# Tuning a minibinder against the ascorbate-specific PTS system EIIA component

The binder covered a surface of loops and helices on the ascorbate-specific PTS system EIIA component from Bacillaceae. One loop offered a run of mostly hydrophobic side chains, another presented a histidine and an arginine, and a helical stretch mixed leucines with polar residues.

Target sequence: MEQVHLHESRIQWEQKAGDWKDAIKKSAAPLLNDGDINETYVEAMIRNIEELGPYILIAPDVALPHARPEHGVEKAGFTVTVFKEPVPFPKGTDQSVSEARVFVCLAAVDSESHLGLLQQISGLIEDRSLIEALLQASSEADVHKALSGWNQ

Starting design, a helical minibinder of 93 residues: MRELTEEQKKALKEFYNYILELAEKGKVTEKDVKKGMELADKALGKFDLGASLVLFALEFKIDKEIRKKFVESPSFEQIMGSNYKYIKEIIKQ

Structure prediction before any mutation:
């Protein structure tokens, strides 16, 4: 049973990012290229982290880049991007280690439909064997293979 | 299944009351979400996914009445997962 199909164009693997801003840009790129979001949305995601610290780190190794819908979302969707090398974020006031390798970039609209997207993303992130498979990936093909069972 | 300490139960009640407070606000901001995640960390440990996703769901909804319905809904229960049973116990008090 599925709610939204994650297209192959929304699944990415990268060796590394230049920095956390680059990681966010890369994770958002498929949505931006399709016109689902605009540059203002990408800028808002980066600004939020600059102002608040990396509050988007929601599970071990997992970040959920997002901003409020009014900042340039045209169509709801998400991406999955895996970085081989951990992406460090600026530390917050608590000095804890802040890094991630799995980036789920989320664009949501202000409607009941975003709950379905959040539930779908929850299922992905709660599946620790899936997350471990993503972390073991050494190519984009490995990421597609790991997600094949989850995506159908 | 682990049992919550009295300190953890108190923190969870604080988190839940904060969720209800956010449902009543005119706008739920990223700063509100960050504060909520800090409360959730205290109550449930760092990286509690259900708590994080509830906060994001509240952030995305700009209509106060929809937020109020959400926190009383099956969707809220489903997203909170196993933690919801502890919330139910707290609400019954």
């Amino acid at each position: 049973m599925e709610q939204v199909h994650l297209h192959e164009s929304r699944i990415q693997w990268e060796q590394k990012a230049g920095d956390w801003k680059d990681a966010i840009k890369k994770s958002a790129a498929p949505l931006l290229n399709d016109g689902d979001i605009n540059e203002t949305y990408v800028e808002a995601m980066i600004r939020n982290i600059e102002e608040l610290g990396p509050y988007i780190l929601i599970a071990p190794d997992v970040a959920l880049p997002h901003a409020r819908p009014e900042h340039g979302v045209e169509k709801a969707g998400f991406t999955v991007t895996v970085f081989k090398e951990p992406v460090p974020f600026p530390k917050g006031t608590d000095q804890s280690v802040s890094e991630a390798r799995v980036f789920v970039c989320l664009a949501a609209v202000d409607s009941e439909s975003h709950l379905g997207l959040l539930q779908q993303i929850s299922g992905l992130i709660e599946d620790r064997s899936l997350i471990e498979a993503l972390l073991q990936a050494s190519s984009e093909a490995d990421v597609h293979k790991a997600l094949s069972g989850w995506n159908q | 299944m682990r049992e919550l300490t009295e300190e953890q139960k108190k923190a969870l009640k604080e988190f839940y009351n904060y969720i209800l407070e956010l449902a009543e606000k005119g706008k739920v901001t990223e700063k509100d979400v960050k504060k909520g995640m800090e409360l959730a960390d205290k109550a449930l440990g760092k990286f509690d996914l259900g708590a994080s996703l509830v906060l994001f769901a509240l952030e995305f909804k700009i209509d106060k009445e929809i937020r109020k319905k959400f926190v009383e809904s099956p969707s809220f229960e489903q997203i909170m997962g196993s933690n919801y049973k502890y919330i139910k116990e707290i609400i019954k008090q």

The binder's third helix lay across target Ile58, His66 and Ser122, while its second helix met target Leu52 and Tyr55. Every structure and effect on binding described here was computed by a predictive model, and none was measured. Each trial began from the best design so far and was compared with it.

## 1. Val33Phe

Val33, in the binder's second helix, rested against target Tyr55. Replacing it with phenylalanine was predicted to be damaging, so valine stayed. The model could not place the variant with confidence, but a plausible explanation was too little room for a ring.

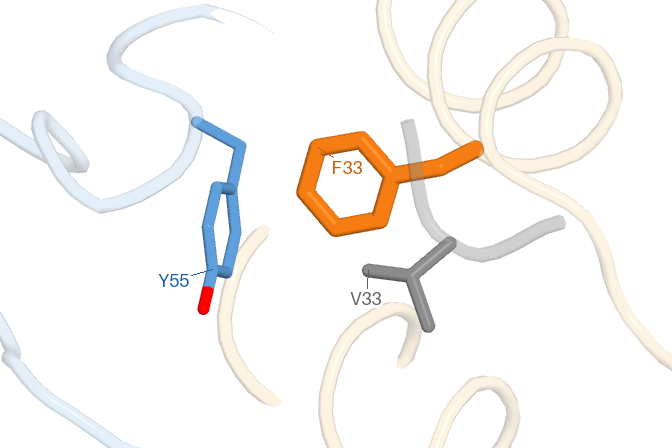
Val33Phe beside target Tyr55, with the old side chain gray, the new one orange and target residues blue, as in all close-ups. In every panel, a dashed line is a polar contact in that particular model; a bond that most other predictions lack is treated as absent in the text.

## 2. Ser52Ile and Ile62Lys

Binder Ser52, in the third helix, touched target Ile58. Ile62, in the following loop, lay against target Asp110 and made a backbone hydrogen bond to it. The pair came out far behind in the prediction and was dropped. No reliable pose emerged, so neither crowding at position 52 nor the new charge at position 62 could be singled out.

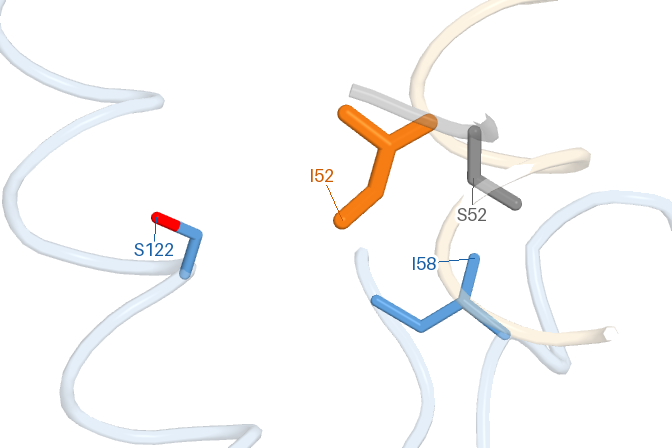
Ser52Ile with target Ile58 and Ser122.

## 3. Phe47Tyr and Ile66Glu

Phe47, in a binder loop, covered target Leu57, Ile58, Ala59 and Pro60, while Ile66, in the fourth helix, grazed target Glu112. Together the substitutions were predicted to be advantageous, and both were carried forward. Tyr47 covered the same residues, and Glu66 made no lasting target contact. The contacts did not explain the gain, and neither substitution could be credited alone.

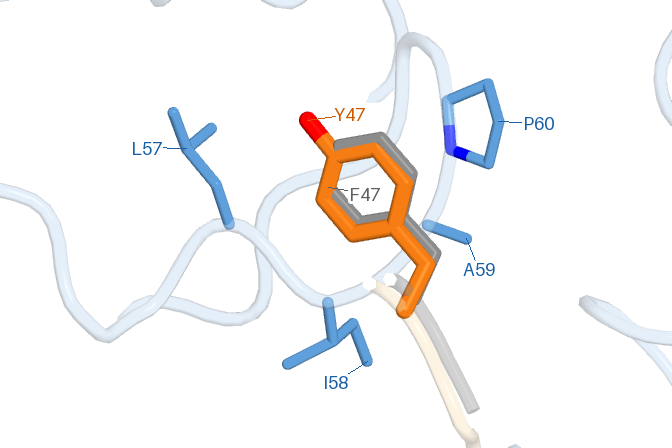
Phe47Tyr with target Leu57, Ile58, Ala59 and Pro60.

## 4. Met37Gln

Met37, in the binder's second helix, leaned on target Tyr55. Glutamine came out behind in the prediction and was not kept. It still touched Tyr55 and added a hydrogen bond to that residue's backbone, which probably did not repay the cost of taking a polar amide out of water.

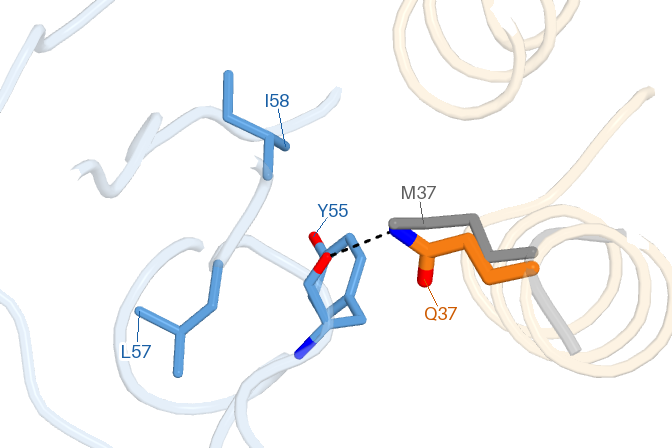
Met37Gln with target Tyr55, Leu57 and Ile58.

## 5. Leu49Phe and Phe60Asn

At opposite ends of the binder's third helix, Leu49 met target Ser122, Ile125 and Glu126, and Phe60 met target Pro69, Ala108 and His114. Changing both was predicted to be severely damaging, and neither substitution was retained. The resulting pose was uncertain. Extra bulk at position 49, loss of the ring at position 60, or both could have been responsible.

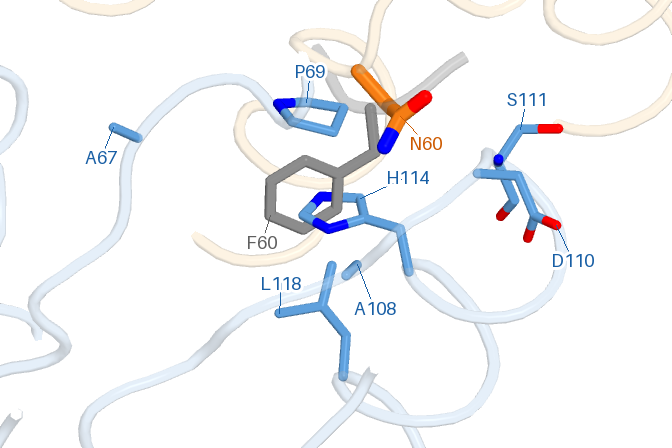
Phe60Asn with target residues including Pro69, Ala108, His114 and Leu118.

## 6. Lys27Ala and Ala57Leu

Lys27, in a binder loop, lay against the similarly charged target Arg68. Ala57, in the third helix, only brushed target His114, Leu115 and Leu118. The pair came out about level in the prediction, leaving the best design so far unchanged. Ala27 lost touch with the target, and Leu57 packed more fully against its neighbors. Binder Lys61 also reached target Ser111, but binder Lys46 and Phe70 lost contact with target Ser96 and Leu115, respectively. Gains and losses may have cancelled.

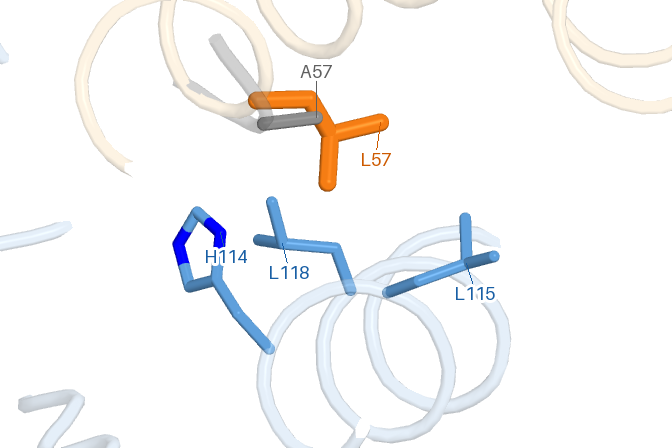
Ala57Leu with target His114, Leu115 and Leu118.

## 7. Glu59His

Glu59, in the binder's third helix, hydrogen-bonded to target His66 and made a backbone hydrogen bond to target Arg68. Histidine fell far behind in the prediction, so glutamate remained. His59 kept the backbone bond and rested on Arg68, but the His66 bond disappeared, as did binder Glu30's contact with Arg68. Removing a negative charge near the arginine was a likely cost.

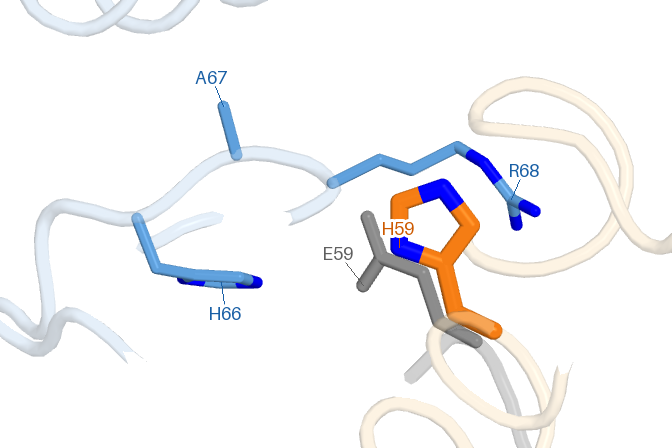
Glu59His with target His66, Ala67 and Arg68.

## 8. Tyr47Ile and Leu49Val

Binder Tyr47 spanned the target loop from Leu57 to Pro60, and binder Leu49 touched target Ser122, Ile125 and Glu126. The substitutions were predicted to be tolerated, without a gain, and were not adopted. Ile47 met target Ile58 and Val97, Val49 kept Ile125 and Glu126, and binder Lys46 lost its hydrogen bond to target Ser96. Smaller hydrophobic side chains apparently sufficed here.

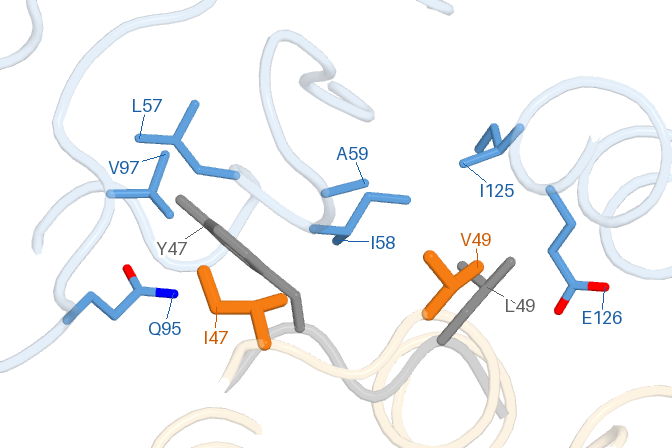
Tyr47Ile and Leu49Val with target residues including Ile58, Val97, Ile125 and Glu126.

## 9. Lys34Val

Lys34, in the binder's second helix, touched target Leu52 and hydrogen-bonded to its backbone. Valine came out ahead in the prediction and joined the best design so far. It gave up the hydrogen bond but contacted both Leu52 and target Tyr55. A compact nonpolar group probably suited these side chains better than a flexible, charged one.

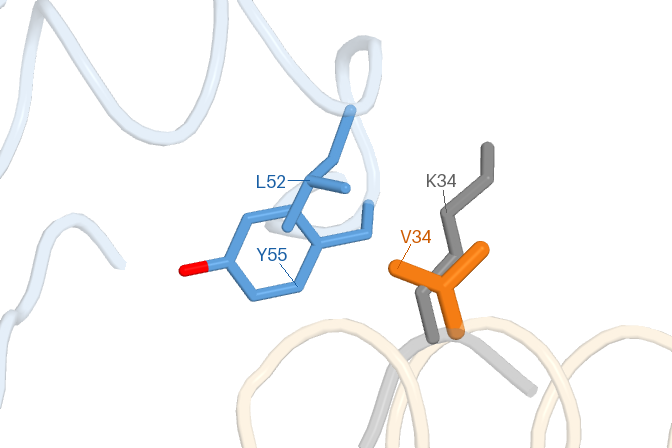
Lys34Val with target Leu52 and Tyr55.

## 10. Glu30Leu and Ile79Val

Glu30, in the binder's second helix, lay against target Asn48, Leu52 and Arg68, while Ile79, in the fifth helix, touched target Gln119. This combination was predicted to be damaging and was discarded. Leu30 exchanged Arg68 for target Tyr55, and Val79 only skimmed the target. Among other shifts, binder Val28 lost its backbone hydrogen bond to Arg68, although binder Glu59 gained a salt bridge to that arginine. Either the lost acid or the shortened side chain could have mattered.

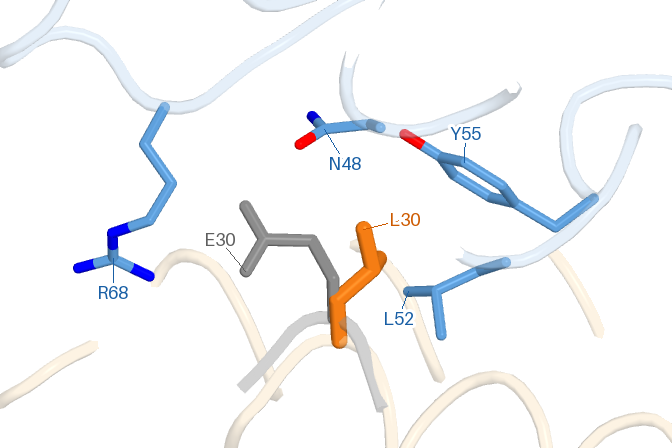
Glu30Leu with target Asn48, Leu52, Tyr55 and Arg68.

## 11. Lys27Arg

Binder Lys27 held its positive charge near target Arg68. Arginine was predicted to be roughly neutral in effect, so lysine stayed. Arg27 formed a salt bridge with target Glu70 but remained close to Arg68, probably leaving the balance of attraction and repulsion much as before.

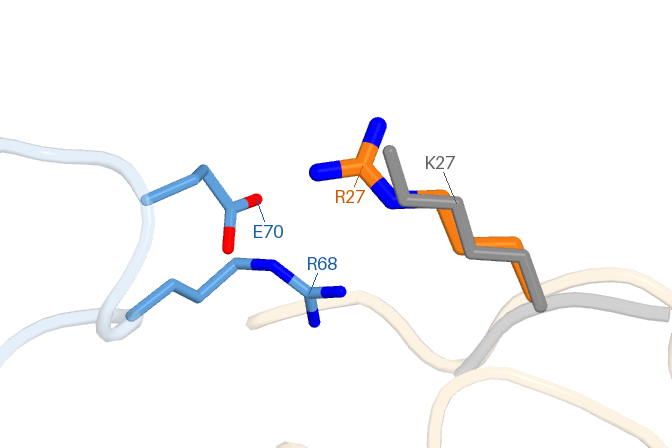
Lys27Arg with target Arg68 and Glu70.

## 12. Ile79Leu

Ile79, in the binder's fifth helix, rested on target Gln119. Leucine was predicted to be advantageous and was carried forward. It kept that contact and also reached target Leu118. Because the two side chains are the same size, the gain likely came from shape, with leucine branching farther from the backbone.

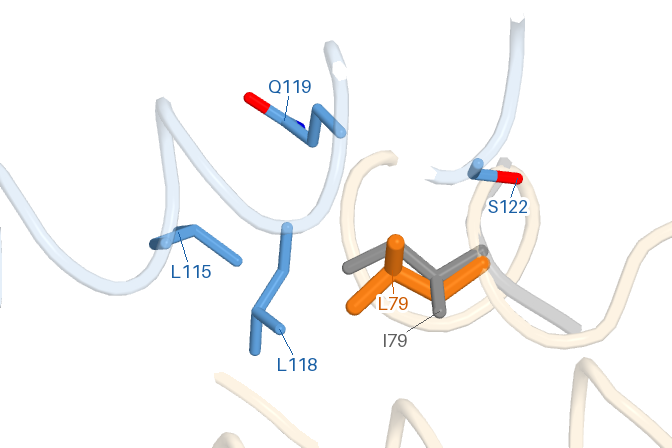
Ile79Leu with target Leu115, Leu118, Gln119 and Ser122.

## 13. Phe60Tyr

Binder Phe60 sat among target Arg68, Pro69 and His114. The prediction put tyrosine about level, and phenylalanine was retained. Tyr60 preserved those contacts, touched target Ser111 and hydrogen-bonded to the backbone of target Ala67. The new bond may only have compensated for the hydroxyl's lost contact with water.

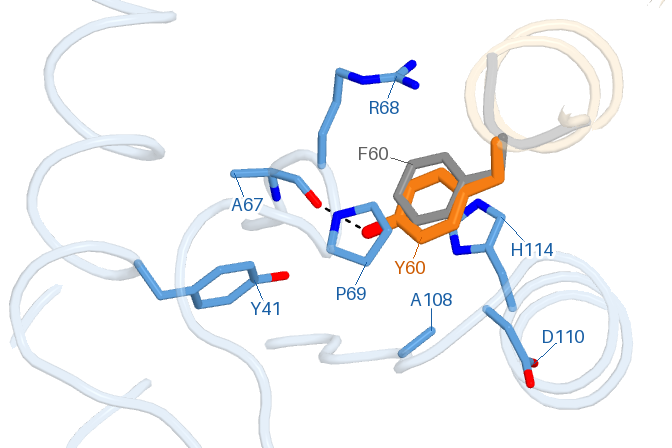
Phe60Tyr with target residues including Ala67, Arg68, Pro69 and His114.

## 14. Phe76Leu

Phe76, in the binder's fifth helix, had no persistent contact with the target. Leucine came out behind in the prediction and was set aside. It made no lasting contact either, but neighboring binder residues Ser75 and Gln78 lost their hold on target Gln119, and contacts around target Arg68 rearranged. The ring may have helped position its helix from within the binder.

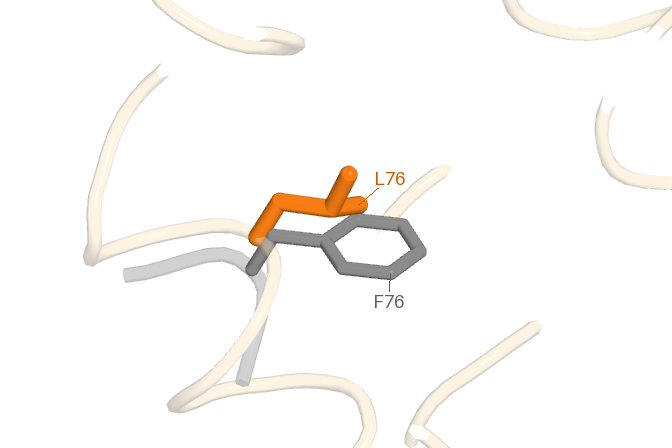
Phe76Leu, with no target residue near enough to be drawn.

## 15. Glu59Gln

In the best design so far, Glu59 made a backbone hydrogen bond to target Arg68. Its uncharged counterpart, glutamine, was predicted to be damaging and was not kept. Gln59 lay against Arg68 without that bond, while binder Lys27 gained contact with the arginine and binder Phe60 lost it. Since glutamine nearly matches glutamate in shape, the result suggested a role for the charge.

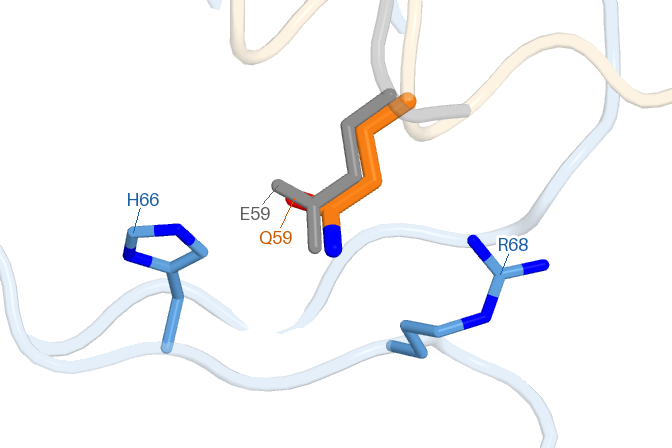
Glu59Gln with target His66 and Arg68.

## 16. Glu59Ala

The same binder glutamate, with its backbone bond to target Arg68, was next cut back to alanine. This variant came out far behind in the prediction, and Glu59 stayed. Ala59 scarcely reached Arg68, the binder shifted on the target, and binder Glu30 parted from target Asn48. Losing both charge and length probably removed an anchor for the pose.

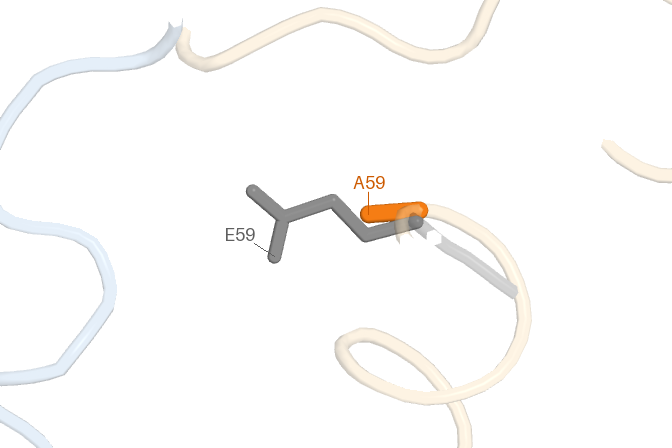
Glu59Ala, with the old binder laid onto the new pose and no target residue near enough to be drawn.

## 17. Leu53Tyr and Phe60His

In the binder's third helix, Leu53 touched target Ser122, and Phe60 touched target Arg68, Pro69 and His114. The pair was predicted to be damaging and was dropped. Tyr53 additionally reached target Glu126, His60 kept its neighbors and hydrogen-bonded to the backbone of target Ala67, and binder Glu59 bonded to target His66. These added contacts did not explain the loss, though greater polarity at either position may have contributed.

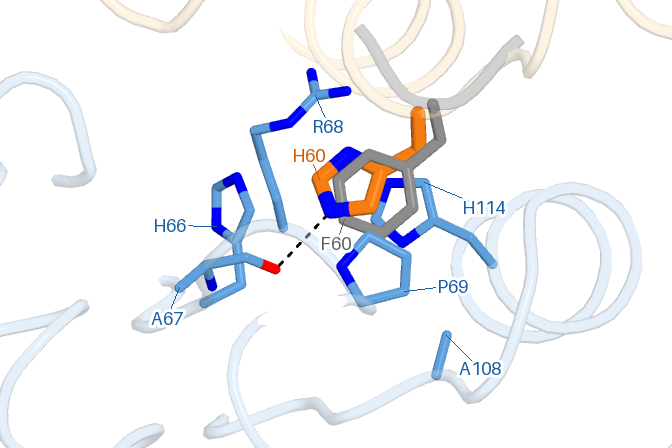
Phe60His with target His66, Ala67, Arg68, Pro69, Ala108 and His114.

## 18. Tyr47Leu

Binder Tyr47 lay along target Leu57, Ile58, Ala59 and Pro60. Leucine was predicted to be tolerated but brought no advantage, so tyrosine remained. Leu47 covered the same stretch and also touched target Val97, suggesting that hydrophobic coverage mattered more here than a ring or a hydroxyl.

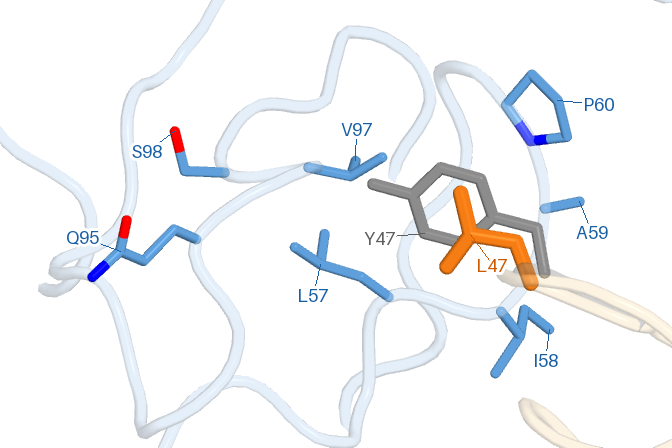
Tyr47Leu with target residues including Leu57, Ile58, Ala59, Pro60 and Val97.

## The final design and what the predictions favored

The best design overall came from trial 12 and carried Lys34Val, Phe47Tyr, Ile66Glu and Ile79Leu. It came out far ahead of the start in the prediction, with a confidently modelled interface.

Final design: MRELTEEQKKALKEFYNYILELAEKGKVTEKDVVKGMELADKALGKYDLGASLVLFALEFKIDKEERKKFVESPSFEQLMGSNYKYIKEIIKQ

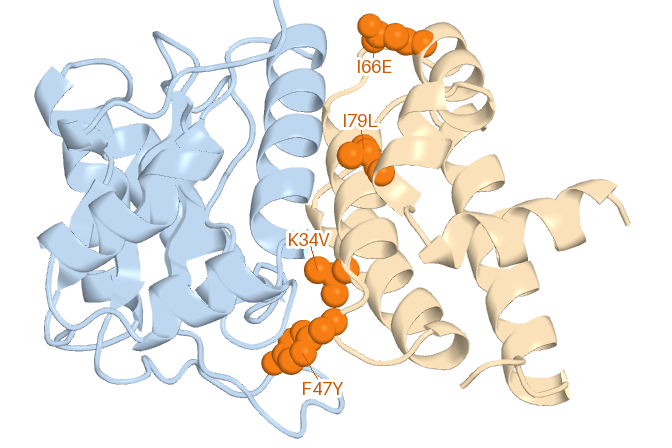
The final complex, with the target pale blue, the binder pale orange and side chains that differ from the start as orange spheres.

Along the target's surface from Leu52 to Pro60, the predictions favored hydrophobic binder residues: valine at position 34, methionine at 37, and tyrosine or leucine at 47. Against target Leu118 and Gln119, they favored leucine at binder position 79. Binder Phe56 spanned target Tyr55, Ile58, Leu64 and His66, but was never varied.

Near target Arg68, the clearest predicted preference was for glutamate at binder position 59, where histidine, glutamine and alanine all fell behind. At binder position 60, phenylalanine and tyrosine served about equally, while asparagine and histidine appeared only in unfavorable pairs.

The predictions argued against a bulky ring at binder position 33 and against shrinking binder Phe76, even though it made no steady target contact. Extra hydrogen bonds were no reliable route to improvement. Overall, they favored well-fitted nonpolar side chains around a preserved acid facing the target's arginine.